Side-chain changes in a minibinder for mobile mystery protein B

A phenylalanine set between two prolines marks a loop of the target, mobile mystery protein B from Hyphomicrobiales. Beside it lies a helical surface of hydrophobic and charged residues, which an 88-residue minibinder met mainly through its second and fourth helices. Every verdict on binding here is a prediction drawn from a computed structure, and nothing was measured.

Target sequence: IGIDPVQIGVQLRGLMDDARYWADNNTYSAIEVAVRLHHKLVFIHPFPNGNGRHARIMADVVLEKIYGAEPIDWTSGSNLQKMSERRAAYIAALKAADNYDLEPMLAFVGPGVS

Starting binder: MLSKEEKRVIKYVEEMVKSFPNDPDASDNLFLIIATSEDPEKGLKLIKIALKYIKKVIKNPEAVRFLKTLLKAAKLFLEFIKDVLKKR

Predicted starting complex, target first:
Amino acid sequence: IGIDPVQIGVQLRGLMDDARYWADNNTYSAIEVAVRLHHKLVFIHPFPNGNGRHARIMADVVLEKIYGAEPIDWTSGSNLQKMSERRAAYIAALKAADNYDLEPMLAFVGPGVS
Amino acid sequence: MLSKEEKRVIKYVEEMVKSFPNDPDASDNLFLIIATSEDPEKGLKLIKIALKYIKKVIKNPEAVRFLKTLLKAAKLFLEFIKDVLKKR
């Protein structure tokens, strides 16, 4: 199922317009903007592969350049065993976000960072 | 003459075309170098270089389409960053 490039462009423009509004109006905290941007990009699914990786890059760039914040530690310094658990938590958080519950993703990236 | 960054961009385009669709590491690296550019205007110039080079590598239409989609996403993102920073 390939998304028509014209439709992908429209959805990406909409996402960037939303992100611009959030940043201009301080609608959400830095971490909330990053999490919302990350999830929406994954959901739009503009690429056949690598959507998560690109979305994580975008989130970290926004944190740094717009908010002057530290990037998210997506791996949480995990060893091999904990990396498996962390990936499972990441996938579960994405599934929850698909159903409009961002709390697992916010917990995944670090509840103490605002 | 091409800068180090421009040469790296061309290298990643070549690697992505060569590896498509199996491993997106080259696409991740391409997106990273562009999206993390020192400033958005520099990233936008790198996109132009990548697009010019795509015209020279016409071997896999699906890879070209993927590259154009990736570059469009990067362009929209950089324009967003630029727009927000201009208001400050």

The first variant gave the binder glutamine in place of Glu38, valine in place of Phe80 and tryptophan in place of Arg88. It ranked far worse. Phe80 had covered target Met16, Ala19, Arg20, Val62 and Ile66, while Arg88 had hydrogen-bonded to the Ile66 backbone. The variant could not be placed reliably, so blaming the loss of those contacts is only an inference.

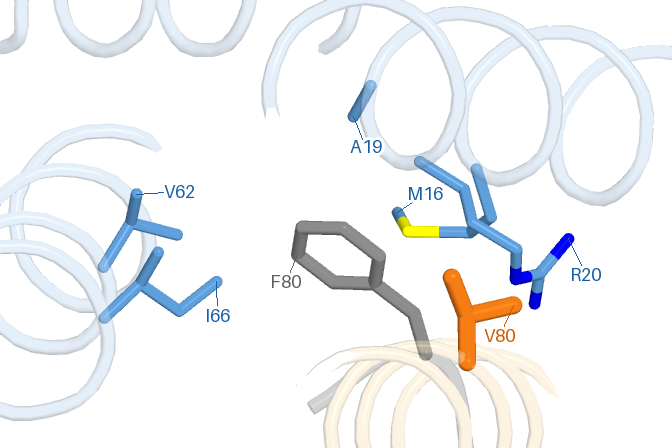
Valine (orange) in place of Phe80 (gray), laid onto the earlier pose, with target Met16, Arg20 and Val62 (blue). Each close-up shows one of several predicted models, with close polar atoms joined by dashes; the discussion ignores those that don't recur across predictions.

Asparagine in place of Ser27, glycine in place of Phe66 and glutamate in place of Val84 left the ranking about level. Asn27 gained a hydrogen bond to the backbone of target Asn49. That may have offset two apparent costs: glycine gave up the ring's packing against target Phe47 and Pro48, and Glu84 brought negative charge near target Asp24.

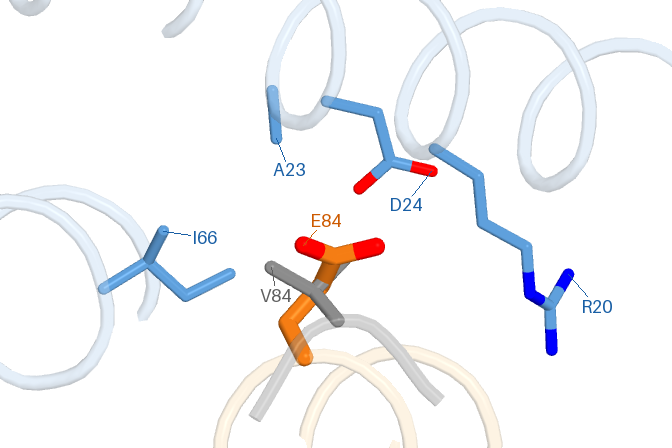
Glutamate in place of Val84, with target Ala23, Asp24 and Ile66.

Tyrosine in place of Phe77, methionine in place of Phe80 and isoleucine in place of Arg88 were predicted to impair binding severely. Phe77, on helix 4, had rested among target Met16, Met58, Val61 and Val62. Perhaps a ring lengthened by a hydroxyl did not fit, but no dependable pose emerged to show it.

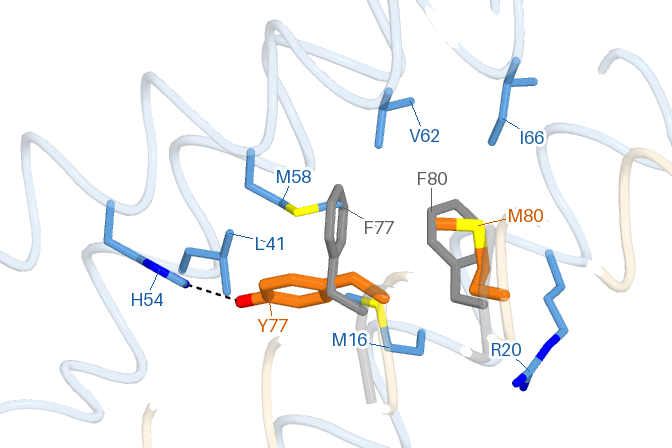
Tyrosine in place of Phe77 and methionine in place of Phe80, with target Met16, Arg20 and Met58.

With asparagine in place of Ser27 and alanine in place of Phe31, both on helix 2, the design ranked worse. Phe31 had lain across target His54, Ile57 and Met58, a patch that alanine's methyl group hardly reached. Asn27 only grazed the target loop this time, probably offering little compensation.

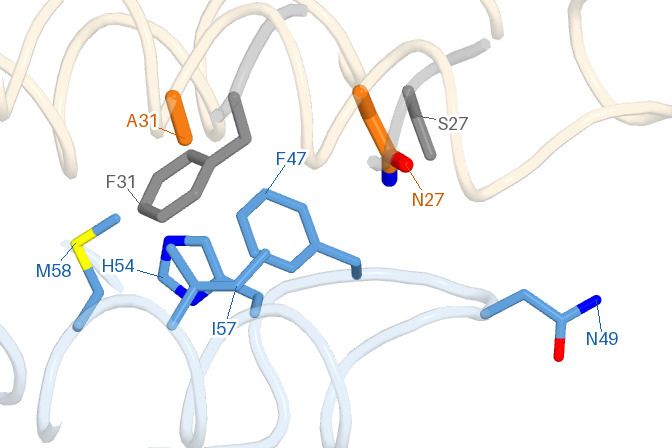
Alanine in place of Phe31 and asparagine in place of Ser27, with target Asn49, His54, Ile57 and Met58.

Tyrosine in place of Phe31 and isoleucine in place of Arg88 were expected to hurt. Tyr31 kept target His54 and Ile57 but lost Met58, and Ile88 gave up the hydrogen bond to target Ile66 and most of the packing there. Either loss could have mattered.

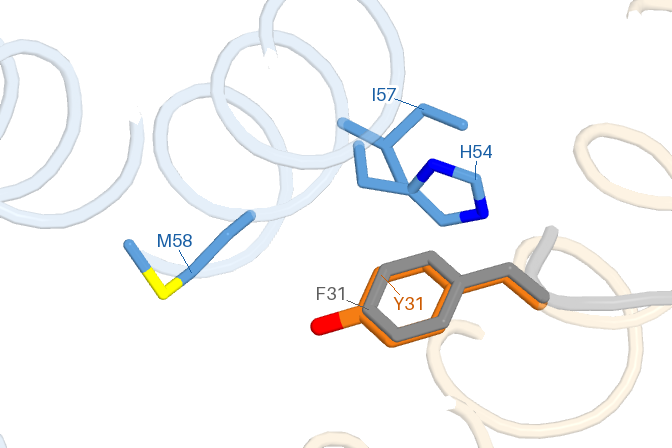
Tyrosine in place of Phe31, with target His54, Ile57 and Met58.

The next variant, still built on the starting design, had valine in place of Ala73 and methionine in place of Phe80. It ranked better and became the best design so far. Alanine had touched only target Phe47, whereas the branched valine also reached Leu12 and Pro46. Met80 kept target Met16, Ala19 and Arg20 but let go of Val62 and Ile66. Fuller hydrophobic packing beside the loop is a plausible explanation, though neither change was tested alone.

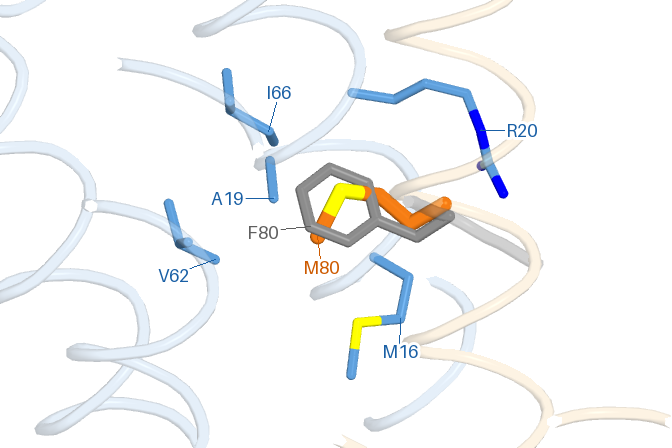
Methionine in place of Phe80, with target Met16, Ala19, Arg20, Val62 and Ile66.

Arginine in place of Val73, with isoleucine in place of Met80, ranked far worse. The binder shifted: Arg73 left target Leu12 and Phe47 to lie against His45 and hydrogen-bond to the Pro46 backbone, while Ile80 slid toward target Leu12 and Arg13. Binder Phe66 also lost target Phe47. A long, charged side chain may have been too much for the space valine had filled.

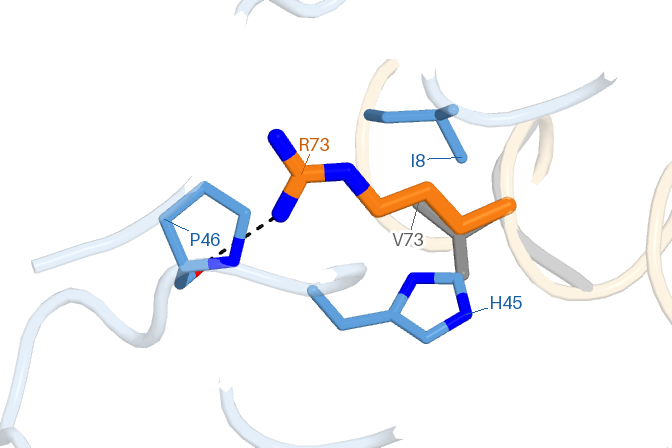
Arginine in place of Val73, the old binder laid onto the new pose, with target Ile8, His45 and Pro46.

Isoleucine in place of Leu32 and glutamine in place of Glu79 made no real difference to the ranking. Ile32 leaned on target Ile57 as its isomer had. Glu79 had merely brushed target Arg20, so there was probably little to lose by removing its charge.

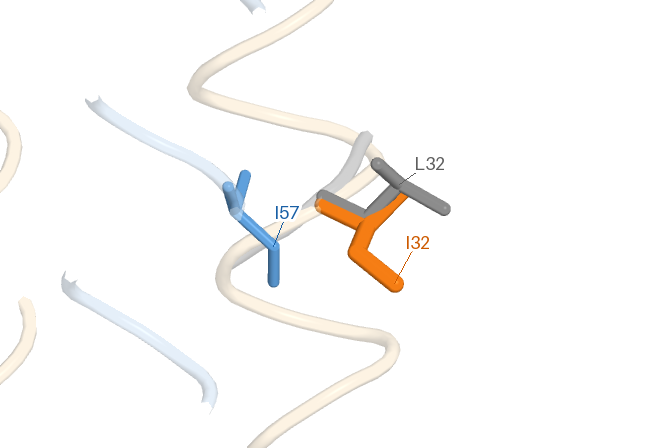
Isoleucine in place of Leu32, with target Ile57.

Methionine in place of Asp83 and isoleucine in place of Val84 were predicted to be neutral. Met83 still lay against target Arg20 but could not form aspartate's salt bridge. Ile84 kept valine's partners, and new packing between binder Leu85 and target Ile66 may have balanced the loss.

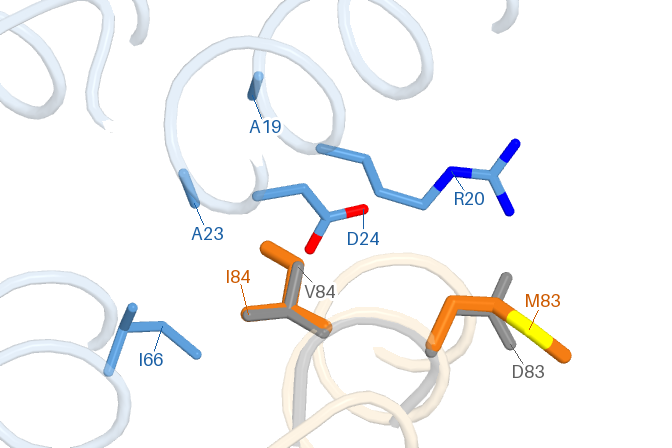
Isoleucine in place of Val84 and methionine in place of Asp83, with target Arg20, Ala23 and Ile66.

Glutamine in place of Asn29 and methionine in place of Leu70 were expected to help, and both were carried forward. Position 29 had no lasting contact with the target before or after. Met70 stayed on target Phe47 and dropped leucine's contact with His54. The contacts do not explain this gain.

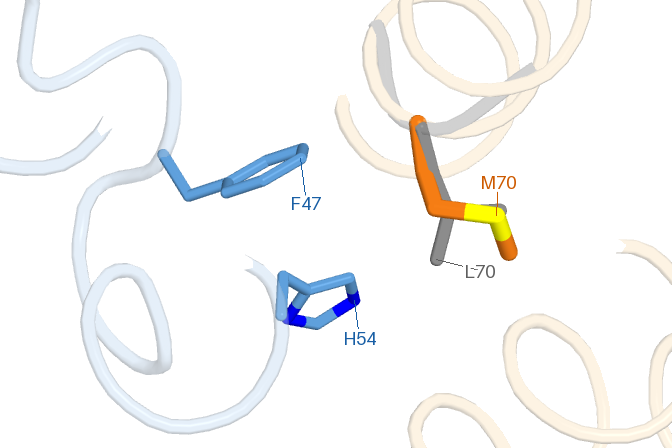
Methionine in place of Leu70, with target Phe47 and His54.

A variant with phenylalanine in place of Val73 and glutamate in place of Asp83 ranked about the same and was not kept. The ring retained target Leu12 and Phe47 and traded Pro46 for Leu41 and Met58. Meanwhile binder Phe31 lost Met58, and Glu83 made no salt bridge to target Arg20, so gains and losses may have cancelled.

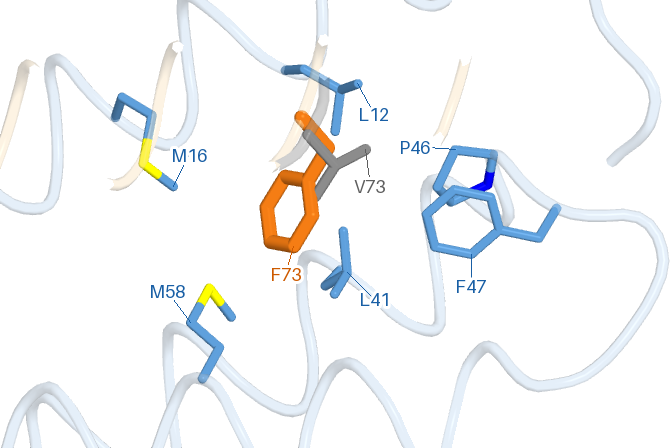
Phenylalanine in place of Val73, with target Leu12, Leu41, Phe47 and Met58.

Methionine in place of Thr69, glutamate in place of Leu76 and glutamate in place of Phe77 were predicted to improve binding, giving a new best design so far. Met69 held target Phe47 but not Pro46, and Glu76 held target Leu12 but not Arg13. Glu77 gave up target Leu37, Val61 and Val62, stayed against Met16 and Met58, and hydrogen-bonded to His54. Glutamate can pack with its methylene groups while its tip pairs with a histidine, which may suit this mixed pocket, but the gain belonged to all three changes together.

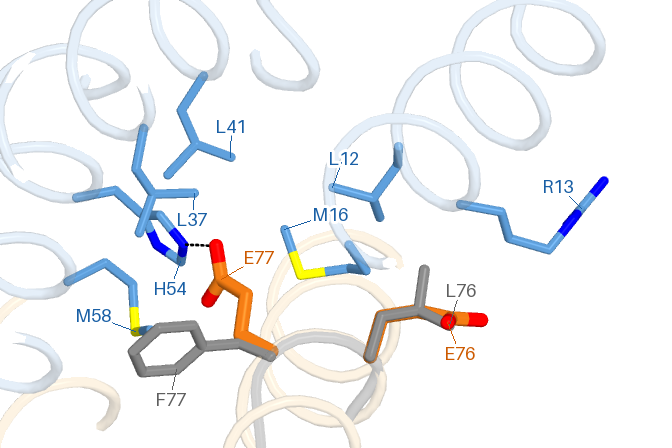
Glutamates in place of Phe77 and Leu76, with target Leu12, Met16, His54 and Met58.

Isoleucine in place of Thr36 and arginine in place of Ser37, where helix 2 runs into a loop, ranked far worse. Ile36 gained packing on target Met58 and Val61, while binder Phe31 lost Met58. The backbone hydrogen bond from position 37 to target Lys65 survived. Crowding, or positive charge near that lysine, might have contributed, but the contacts hardly account for so large a drop.

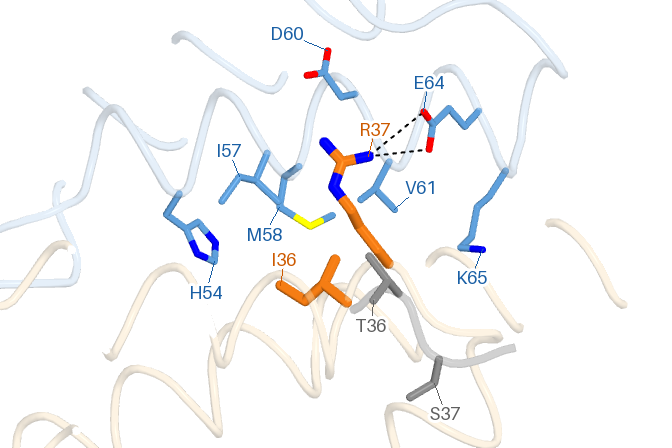
Isoleucine in place of Thr36 and arginine in place of Ser37, the old binder laid onto the new pose, with target Met58, Val61 and Lys65.

Threonine in place of Asp28, leucine in place of Phe31 and alanine in place of Val73 were expected to hurt. The salt bridge from position 28 to target Arg53 became a hydrogen bond, and Leu31 missed target Met58. Ala73 touched Met58 but lost target Pro46 and His54. Weaker charge pairing and thinner packing were both possible causes.

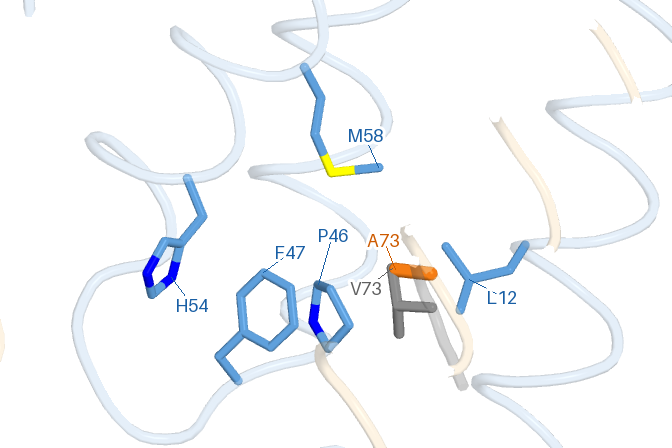
Alanine in place of Val73, with target Leu12, Pro46, Phe47 and His54.

With leucine in place of Phe31, tyrosine in place of Phe66 and phenylalanine in place of Met80, the ranking held about steady. Leu31 kept all of phenylalanine's partners this time. Tyr66 added a hydrogen bond to the backbone of target Asn49, and Phe80 regained target Val62 and Ile66. The extra contacts brought no predicted benefit, and the changes were not kept.

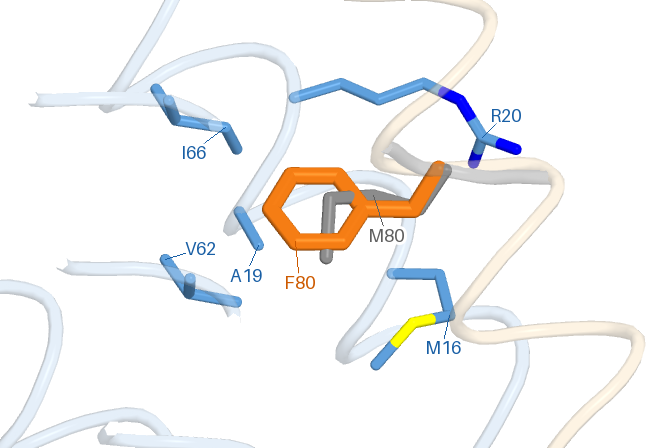
Phenylalanine in place of Met80, with target Met16, Arg20, Val62 and Ile66.

Leucine in place of Phe31, alanine in place of Ser37 and leucine in place of Glu77 were predicted to impair binding. Positions 31 and 37 kept their contacts. Leu77 still touched target Met16 and Met58 but lost His54, which hydrogen-bonded to binder Asp28 instead. This fits the idea that glutamate was useful at 77, without isolating it.

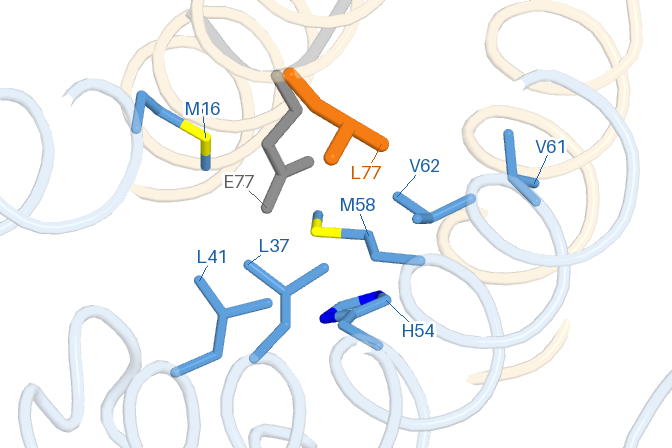
Leucine in place of Glu77, with target Met16, His54 and Met58.

Arginine in place of Asp28 and leucine in place of Val73 ranked worse. Arg28 lay against target Arg53, putting a like charge where a salt bridge had been. Leu73 exchanged target Pro46 and His54 for Met58, and binder Glu77 lost its hold on His54, so either change could have been responsible.

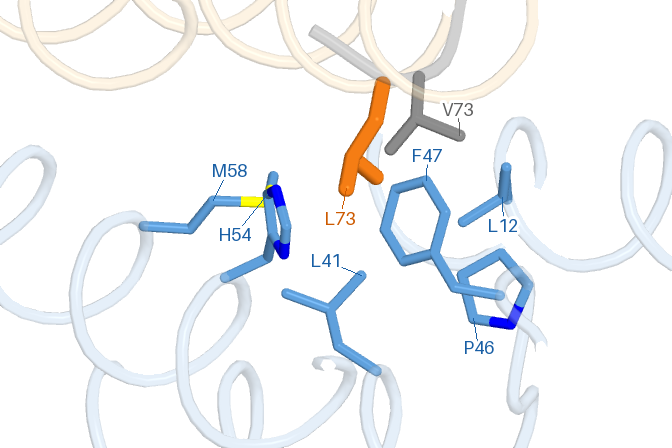
Leucine in place of Val73, with target Leu12, Phe47, His54 and Met58.

The best design overall was the twelfth variant, which carried Gln29, Met69, Met70, Val73, Glu76, Glu77 and Met80. It ranked far better than the start, and its interface was modelled with confidence.

Final binder: MLSKEEKRVIKYVEEMVKSFPNDPDASDQLFLIIATSEDPEKGLKLIKIALKYIKKVIKNPEAVRFLKMMLKVAKEELEMIKDVLKKR

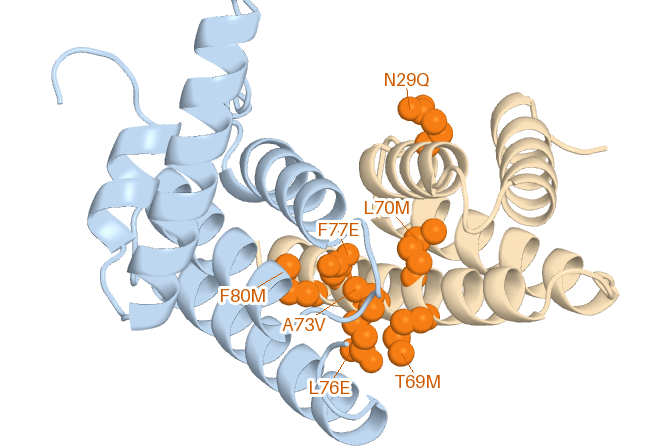
The final complex, with the target pale blue, the binder pale orange and side chains that differ from the start as orange spheres.

For this target, the predictions favored hydrophobic side chains at binder positions 66, 69, 70 and 73, gathered around target Phe47. Valine was the preferred residue at 73 and phenylalanine was tolerated, while arginine, leucine or a return to alanine came with poorer rankings. Further along helix 4, they favored glutamate at 77 facing target His54, and methionine or phenylalanine at 80 over target Met16, Ala19 and Arg20. On helix 2, they favored Asp28 opposite target Arg53 and Phe31 across target His54, Ile57 and Met58.

At the rim, the best design kept salt bridges from Asp83 to target Arg20 and from Lys87 to target Asp24, though the former appeared dispensable. It also kept Arg88 on the backbone of target Ile66, and every variant that replaced this arginine ranked lower. The predictions further argued against arginine at 28, alanine or tyrosine at 31, isoleucine at 36 paired with arginine at 37, tyrosine or leucine at 77, and beta-branched residues at 80. Because changes always came in groups, each of these preferences remains an inference.